# Reading a nanobody interface on an NTF2 family protein

Target, a nuclear transport factor 2 (NTF2) family protein from an Acidimicrobiia bacterium: MSDEIRTLLARYSDGVCRFDAEQWASTWATNAVWEMGPMTKTGRDEISSSWQGMLARLDGVIHAYLNGWADLDEDTGTGTGRWYVIEHFKRPDEGPMTMYGYYDDEYCREDGQWRFARRALNRIYYGPPDMSGDFTGFAL

Starting nanobody (VHH): EVQLVESGGGVVQPGGSLRLSCVASRILVSDTIMAWYRQTPGNQRDWLATILSSGILKYADSVKGRFTVSRDNAKNTVYLQMNSLRPEDTALYYCRDFPYKYWGQGTLVTVSS

Computed backbone of the complex, before any changes:
Amino acid sequence: MSDEIRTLLARYSDGVCRFDAEQWASTWATNAVWEMGPMTKTGRDEISSSWQGMLARLDGVIHAYLNGWADLDEDTGTGTGRWYVIEHFKRPDEGPMTMYGYYDDEYCREDGQWRFARRALNRIYYGPPDMSGDFTGFAL
Amino acid sequence: EVQLVESGGGVVQPGGSLRLSCVASRILVSDTIMAWYRQTPGNQRDWLATILSSGILKYADSVKGRFTVSRDNAKNTVYLQMNSLRPEDTALYYCRDFPYKYWGQGTLVTVSS
Repeated sequence: MSDEIRTLLARYSDGVCRFDAEQWASTWATNAVWEMGPMTKTGRDEISSSWQGMLARLDGVIHAYLNGWADLDEDTGTGTGRWYVIEHFKRPDEGPMTMYGYYDDEYCREDGQWRFARRALNRIYYGPPDMSGDFTGFAL
Repeated sequence: EVQLVESGGGVVQPGGSLRLSCVASRILVSDTIMAWYRQTPGNQRDWLATILSSGILKYADSVKGRFTVSRDNAKNTVYLQMNSLRPEDTALYYCRDFPYKYWGQGTLVTVSS
């Protein structure tokens, strides 16, 4: 498995936790696609501006990757992967929230670096940290 | 089982154009990474172009500006538009899905001077 994708995920996650917009945006390919449930953002600029708007409402966030895998083709500079993610966050005057889910990813090499070409978020849990909210069922 | 069927090859003069087709069954071209390769006798297959499910396109340096990959999701088909063809483009052309599990029979392109 490629250490390069684990580093990409780490830089993405670090960008989220430190509110570093430039670092976070650099993890995306120029013409990337970000899918979050019914919402789709296309291109690095739209992705970055949308993300910055979401972060502006947070007092803090923990964003971390769990288990996952990636398959890369170094000759073509493309790949896919799936990574499980946990996110804890808090908005002013609100209780903490937790998301458990996974991303279905595509990667491409751009300017000599692996970047996210597509990320599709699939939420499993979204709710209070005590797990009192609802879980999303899987289609069989 | 997945099947990939290439077509559209033929004989063309230098400077000419051809469009190759790759029809897929039992996978959706919209949900996978699809790529084009070519092979000359006695050589390994060379990567040419890739279309990601996101729509991002990648090209080998040898074909940039001359070849364009695209797809038609309704027909479950990937295309390779080849322009400004040269004799060195003479080869058997294949499409492939990621993780490159299946090969078709290929379609022959001959560029004769």

The site spans target strands carrying V33, D71, D73, G77 to T80, E106 to R109, A117 and R118, along with loop residues such as N31, D75 and T76. Numbering runs sequentially along each chain, without an antibody scheme. All structures and binding outcomes here are computed predictions, not measured results.

Each step changes the current lead, initially the starting nanobody, and is compared with it.

## CDR2 and its neighbors

Q: Step 1 makes L52R in CDR2. What happens?

A: L52R is strongly disfavored by the calculation. The binder's L52 rests against target T78 and E106, whereas the arginine variant has no reliable pose. Arginine might seem a natural partner for glutamate, but this spot probably suits a shorter, nonpolar side chain.

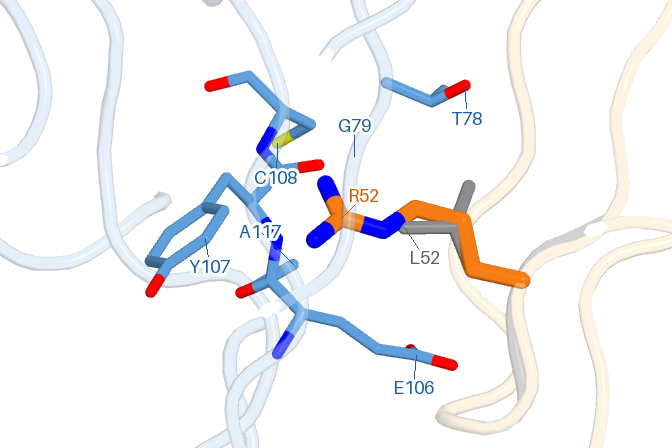
L52R laid onto the earlier pose near target T78, E106 and C108, with the old side chain gray, the new one orange and target residues blue. These views use one predicted model apiece and draw its polar contacts as dashes; some don't hold up in repeat predictions, and the text doesn't count them.

Q: How does step 2, S54D+F98W+Y100L, compare?

A: It underperforms badly in silico. In the current lead, CDR2's S54 touches target V33 and makes a backbone hydrogen bond to E106. In CDR3, F98 lies on target D71, G79 and T80, and Y100 on D73. The variant cannot be placed with confidence. An aspartate near E106 or a bulkier ring could be responsible, but neither is tested alone.

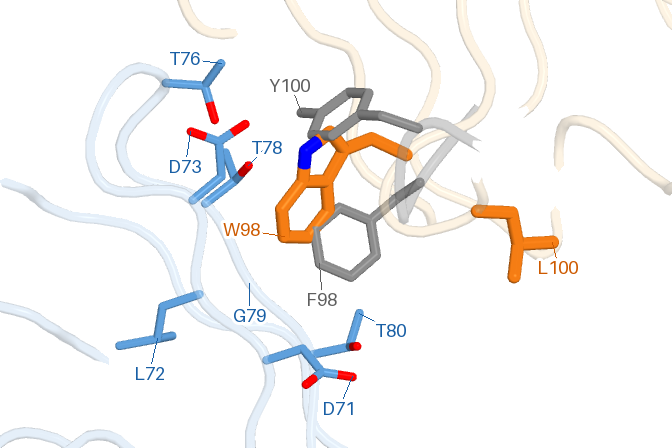
F98W and Y100L laid onto the earlier pose near target D71, D73, G79 and T80.

Q: Step 3 is S53Q, in CDR2. What is the effect?

A: S53Q is predicted to be deleterious. The binder's S53 hydrogen-bonds to target E106 through both backbone and side chain. Glutamine can also donate hydrogen bonds, but it reaches farther, and its variant's pose is uncertain.

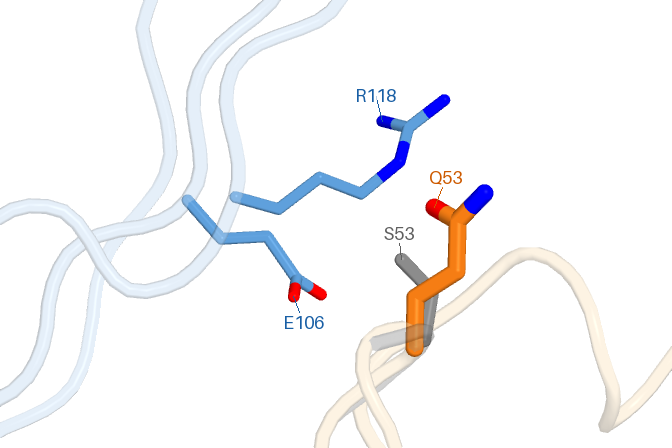
S53Q beside target E106 and R118.

Q: And S53N, in step 4?

A: The calculation disfavors S53N heavily, again without a dependable pose. Since both amides fare worse than serine, polarity alone seems insufficient. The pairing with target E106 probably depends on a small hydroxyl held close to the backbone.

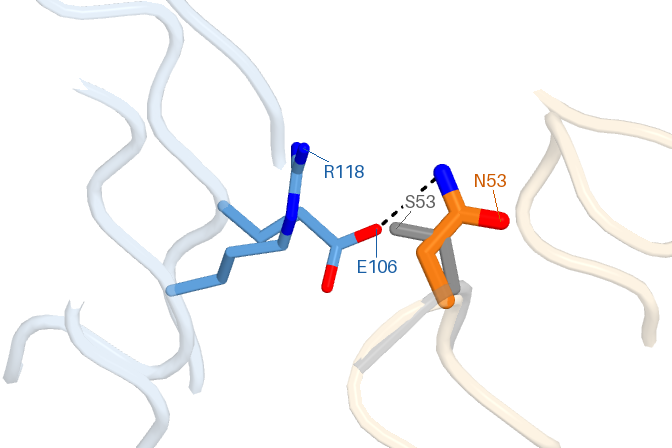
S53N beside target E106 and R118.

Q: What does K58W do in step 5?

A: K58W is predicted to be highly deleterious. The binder's K58, in CDR2, donates a hydrogen bond to the backbone of target R109. Tryptophan lacks that flexible, charged reach, which may be why no convincing complex emerges.

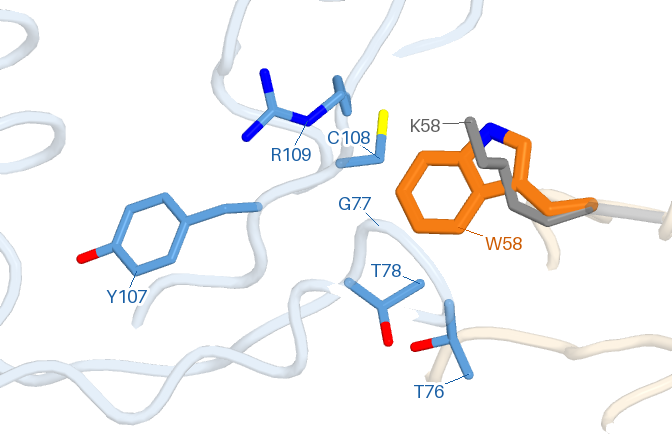
K58W laid onto the earlier pose near target T76, G77 and R109.

Q: Step 6 combines S54D+I56L+F98S. How does it fare?

A: It underperforms by a wide margin in silico. Besides replacing the binder's S54 and F98, it reshapes CDR2's I56, which sits against target N31 and A117. The new pose is too uncertain to interpret. S54D also appears in step 2, making it a suspect, though only that.

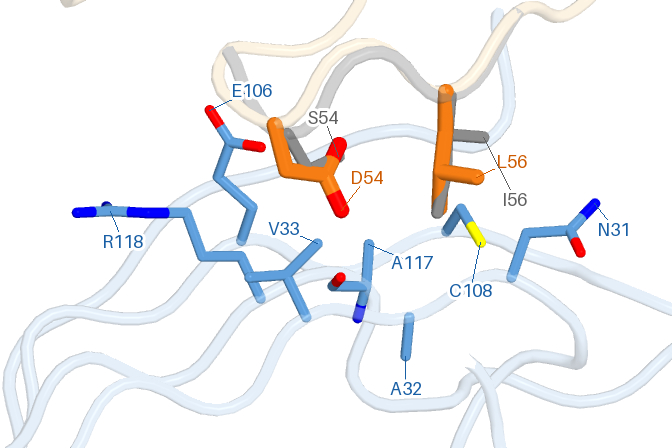
S54D and I56L laid onto the earlier pose near target N31, V33, E106 and A117.

## CDR1 and CDR3 against the strands

Q: What comes of I33Q+K58Q+F98R in step 7?

A: The set is strongly disfavored by the calculation and yields no trustworthy pose. In the current lead, CDR1's I33 leans on target T80 and E106. The changes make two hydrophobic contact residues polar and remove the charge facing the target's R109 backbone, so blame cannot be apportioned. The starting nanobody remains the current lead.

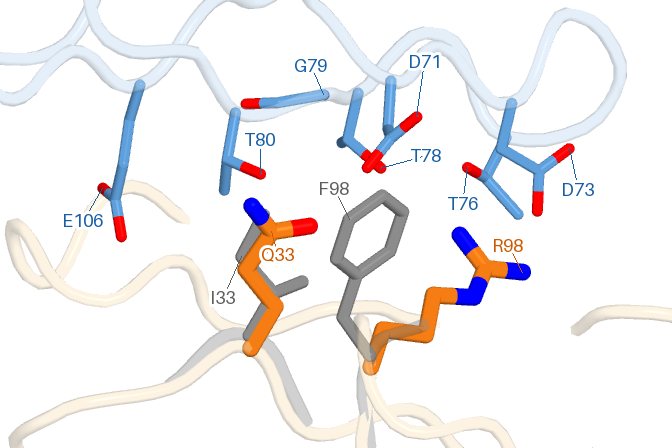
F98R and I33Q laid onto the earlier pose near target D71, G79, T80 and E106.

Q: Step 8 makes F98V. What is the result?

A: F98V is predicted to be highly beneficial and is carried forward. Where phenylalanine covered target D71, G79 and T80, valine touches D73 and T76. The binder's I33 gains contact with target T78 and its P99 with T80, while S54 loses its backbone hydrogen bond to E106. A compact hydrophobic side chain seems to let neighboring residues settle onto the strand, outweighing the lost bond.

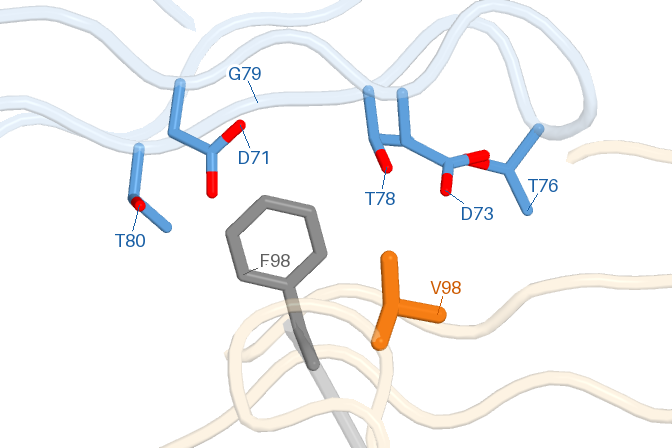
F98V among target D71, D73, T76 and T80.

Q: How does I33N, in step 9, perform?

A: It falls far short of the current lead in silico. The binder's I33 now packs against target T78 and E106, but with asparagine the pose is unresolved. A branched hydrocarbon likely fits the threonine methyl and the carbon stem of glutamate better than an amide does.

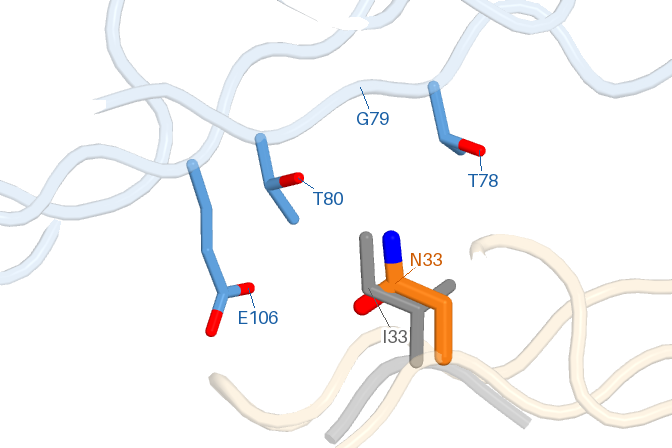
I33N near target T78, T80 and E106.

Q: Step 10 is R96E, in CDR3. What follows?

A: R96E is predicted to be severely deleterious. In the current lead, R96 forms a salt bridge with target D73, while glutamate keeps no consistent target contact. The reversal removes an attraction and may add repulsion from this acidic patch.

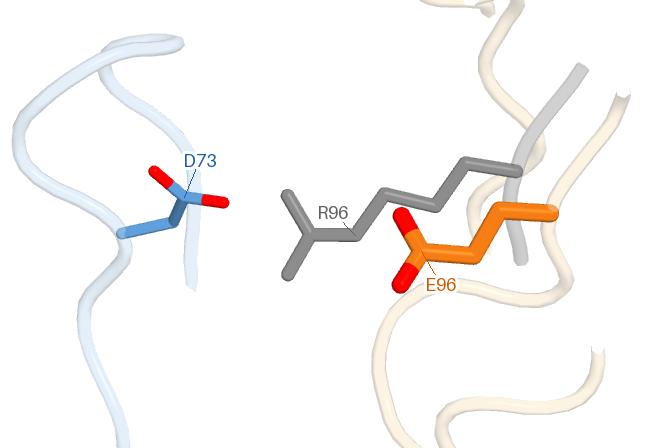
R96E near target D73.

## Across the site, from target R118 to D73

Q: Step 11 brings D31R+K58R+P99T. How do they do?

A: Together they outperform the current lead in silico, and all three are kept. The binder's K58 touched target T78 and bonded to the R109 backbone. R58 retains that bond, adds one to the T76 backbone and rests on G77 instead of T78, as suits arginine's broad hydrogen-bonding tip.

In CDR3, T99 touches target T80 just as proline did. In CDR1, D31 had no lasting contact, and R31 lies near the like charge of target R118, which offers no obvious benefit. K58R is the most plausible contributor, but no variant isolates it.

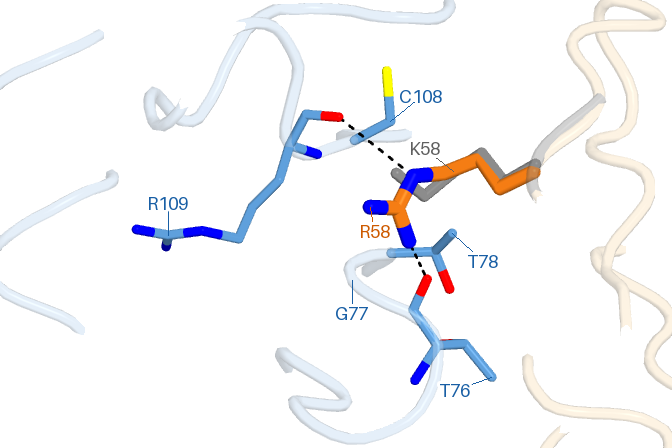
K58R beside target T76, G77, T78 and R109.

Q: What about step 12, L52R+S54I+R58L?

A: The calculation disfavors it sharply and settles on no clear pose. The changes replace the binder's L52 on target T78 and S54 on V33, and leucine cannot make R58's side-chain bonds to the target backbone. L52R was already disfavored alone, so this says little about the other two.

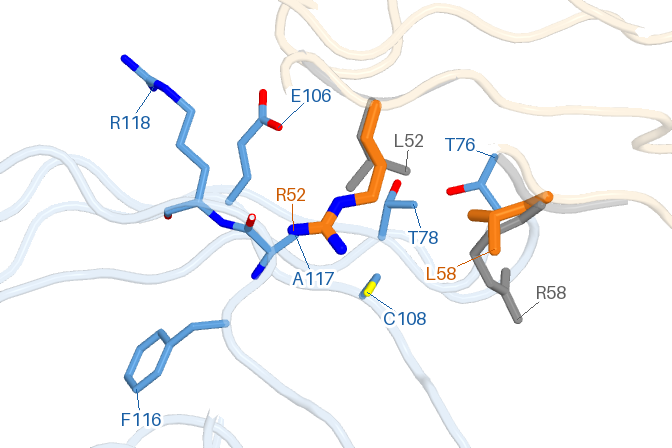
L52R and R58L laid onto the earlier pose near target T76, T78 and E106.

Q: Step 13 makes I33T. What is its effect?

A: I33T underperforms in silico. The binder's I33 packs against target T78, G79 and E106. Threonine keeps T78 and hydrogen-bonds to E106, and the binder's I56 picks up target C108, but the packing on G79 and E106 goes. As with I33N, polarity appears to be a poor exchange for nonpolar bulk.

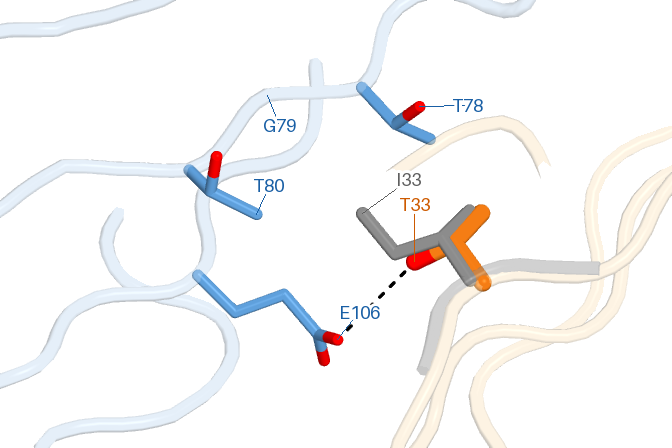
I33T beside target T78, G79 and E106.

Q: How is I33V+L52P+R58G received in step 14?

A: It is predicted to be very deleterious, and the nanobody adopts a different pose. Binder positions 33, 52 and 58 leave the target surface around T78. V33 now touches target F19, P52 touches A21 and Q52, and the G58 backbone bonds to Q52. Trimming three contact residues at once plausibly leaves too little to hold the original site.

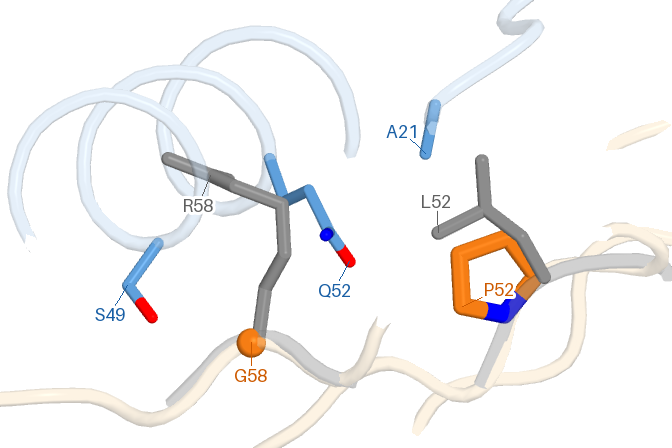
R58G and L52P near target A21, S49 and Q52, with the old binder laid onto the new pose.

Q: Step 15 is R96Q. What happens?

A: R96Q is strongly disfavored by the calculation. The salt bridge to target D73 disappears, and glutamine finds no stable partner. The binder also loses I33's contact with target T78, R58's bond to the T76 backbone and V98's contact with D73. Since neutral and acidic replacements both fare badly, the positive charge probably helps position the wider interface.

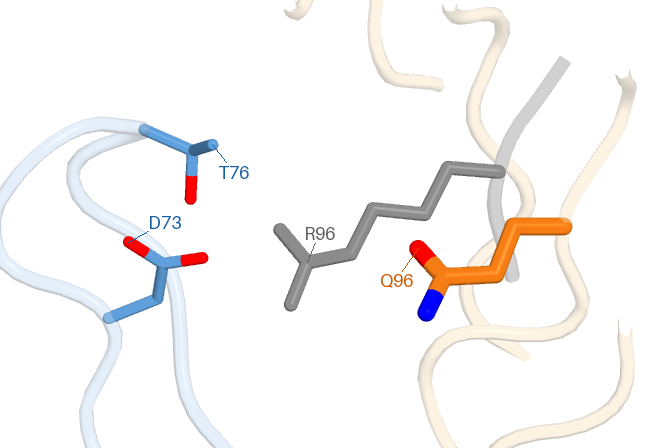
R96Q near target D73 and T76.

## What this target wants

The best design overall comes from step 11. It carries D31R+K58R+F98V+P99T, far outperforms the start in silico and has a confidently modelled interface.

Final nanobody: EVQLVESGGGVVQPGGSLRLSCVASRILVSRTIMAWYRQTPGNQRDWLATILSSGILRYADSVKGRFTVSRDNAKNTVYLQMNSLRPEDTALYYCRDVTYKYWGQGTLVTVSS

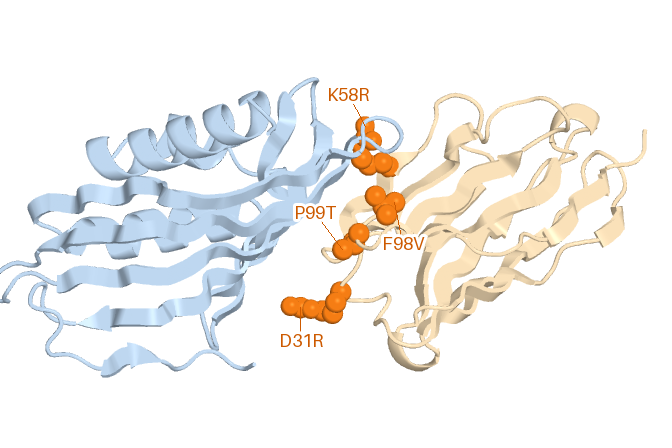
The final complex, with the target pale blue, the binder pale orange and side chains that differ from the start as orange spheres.

The predictions favor a hydrophobic center with precise polar contacts around it. Binder I33 and L52 cover target T78, and compact V98 is preferred to phenylalanine. Small S53 pairs with target E106. Position 58 suits a long, basic hydrogen-bond donor facing the target backbone at T76 and R109, and R96 supplies a positive charge opposite D73.

Other modelled contacts are never tested individually. The binder's framework Y37 and W47 rest on the target's T76 loop, S54 on V33, I56 on N31 and A117, and T99 on T80, while K101 forms a salt bridge with D71.

The calculations argue against polar replacements at binder position 33, arginine at 52, amides at 53, tryptophan at 58 and loss of the positive charge at 96.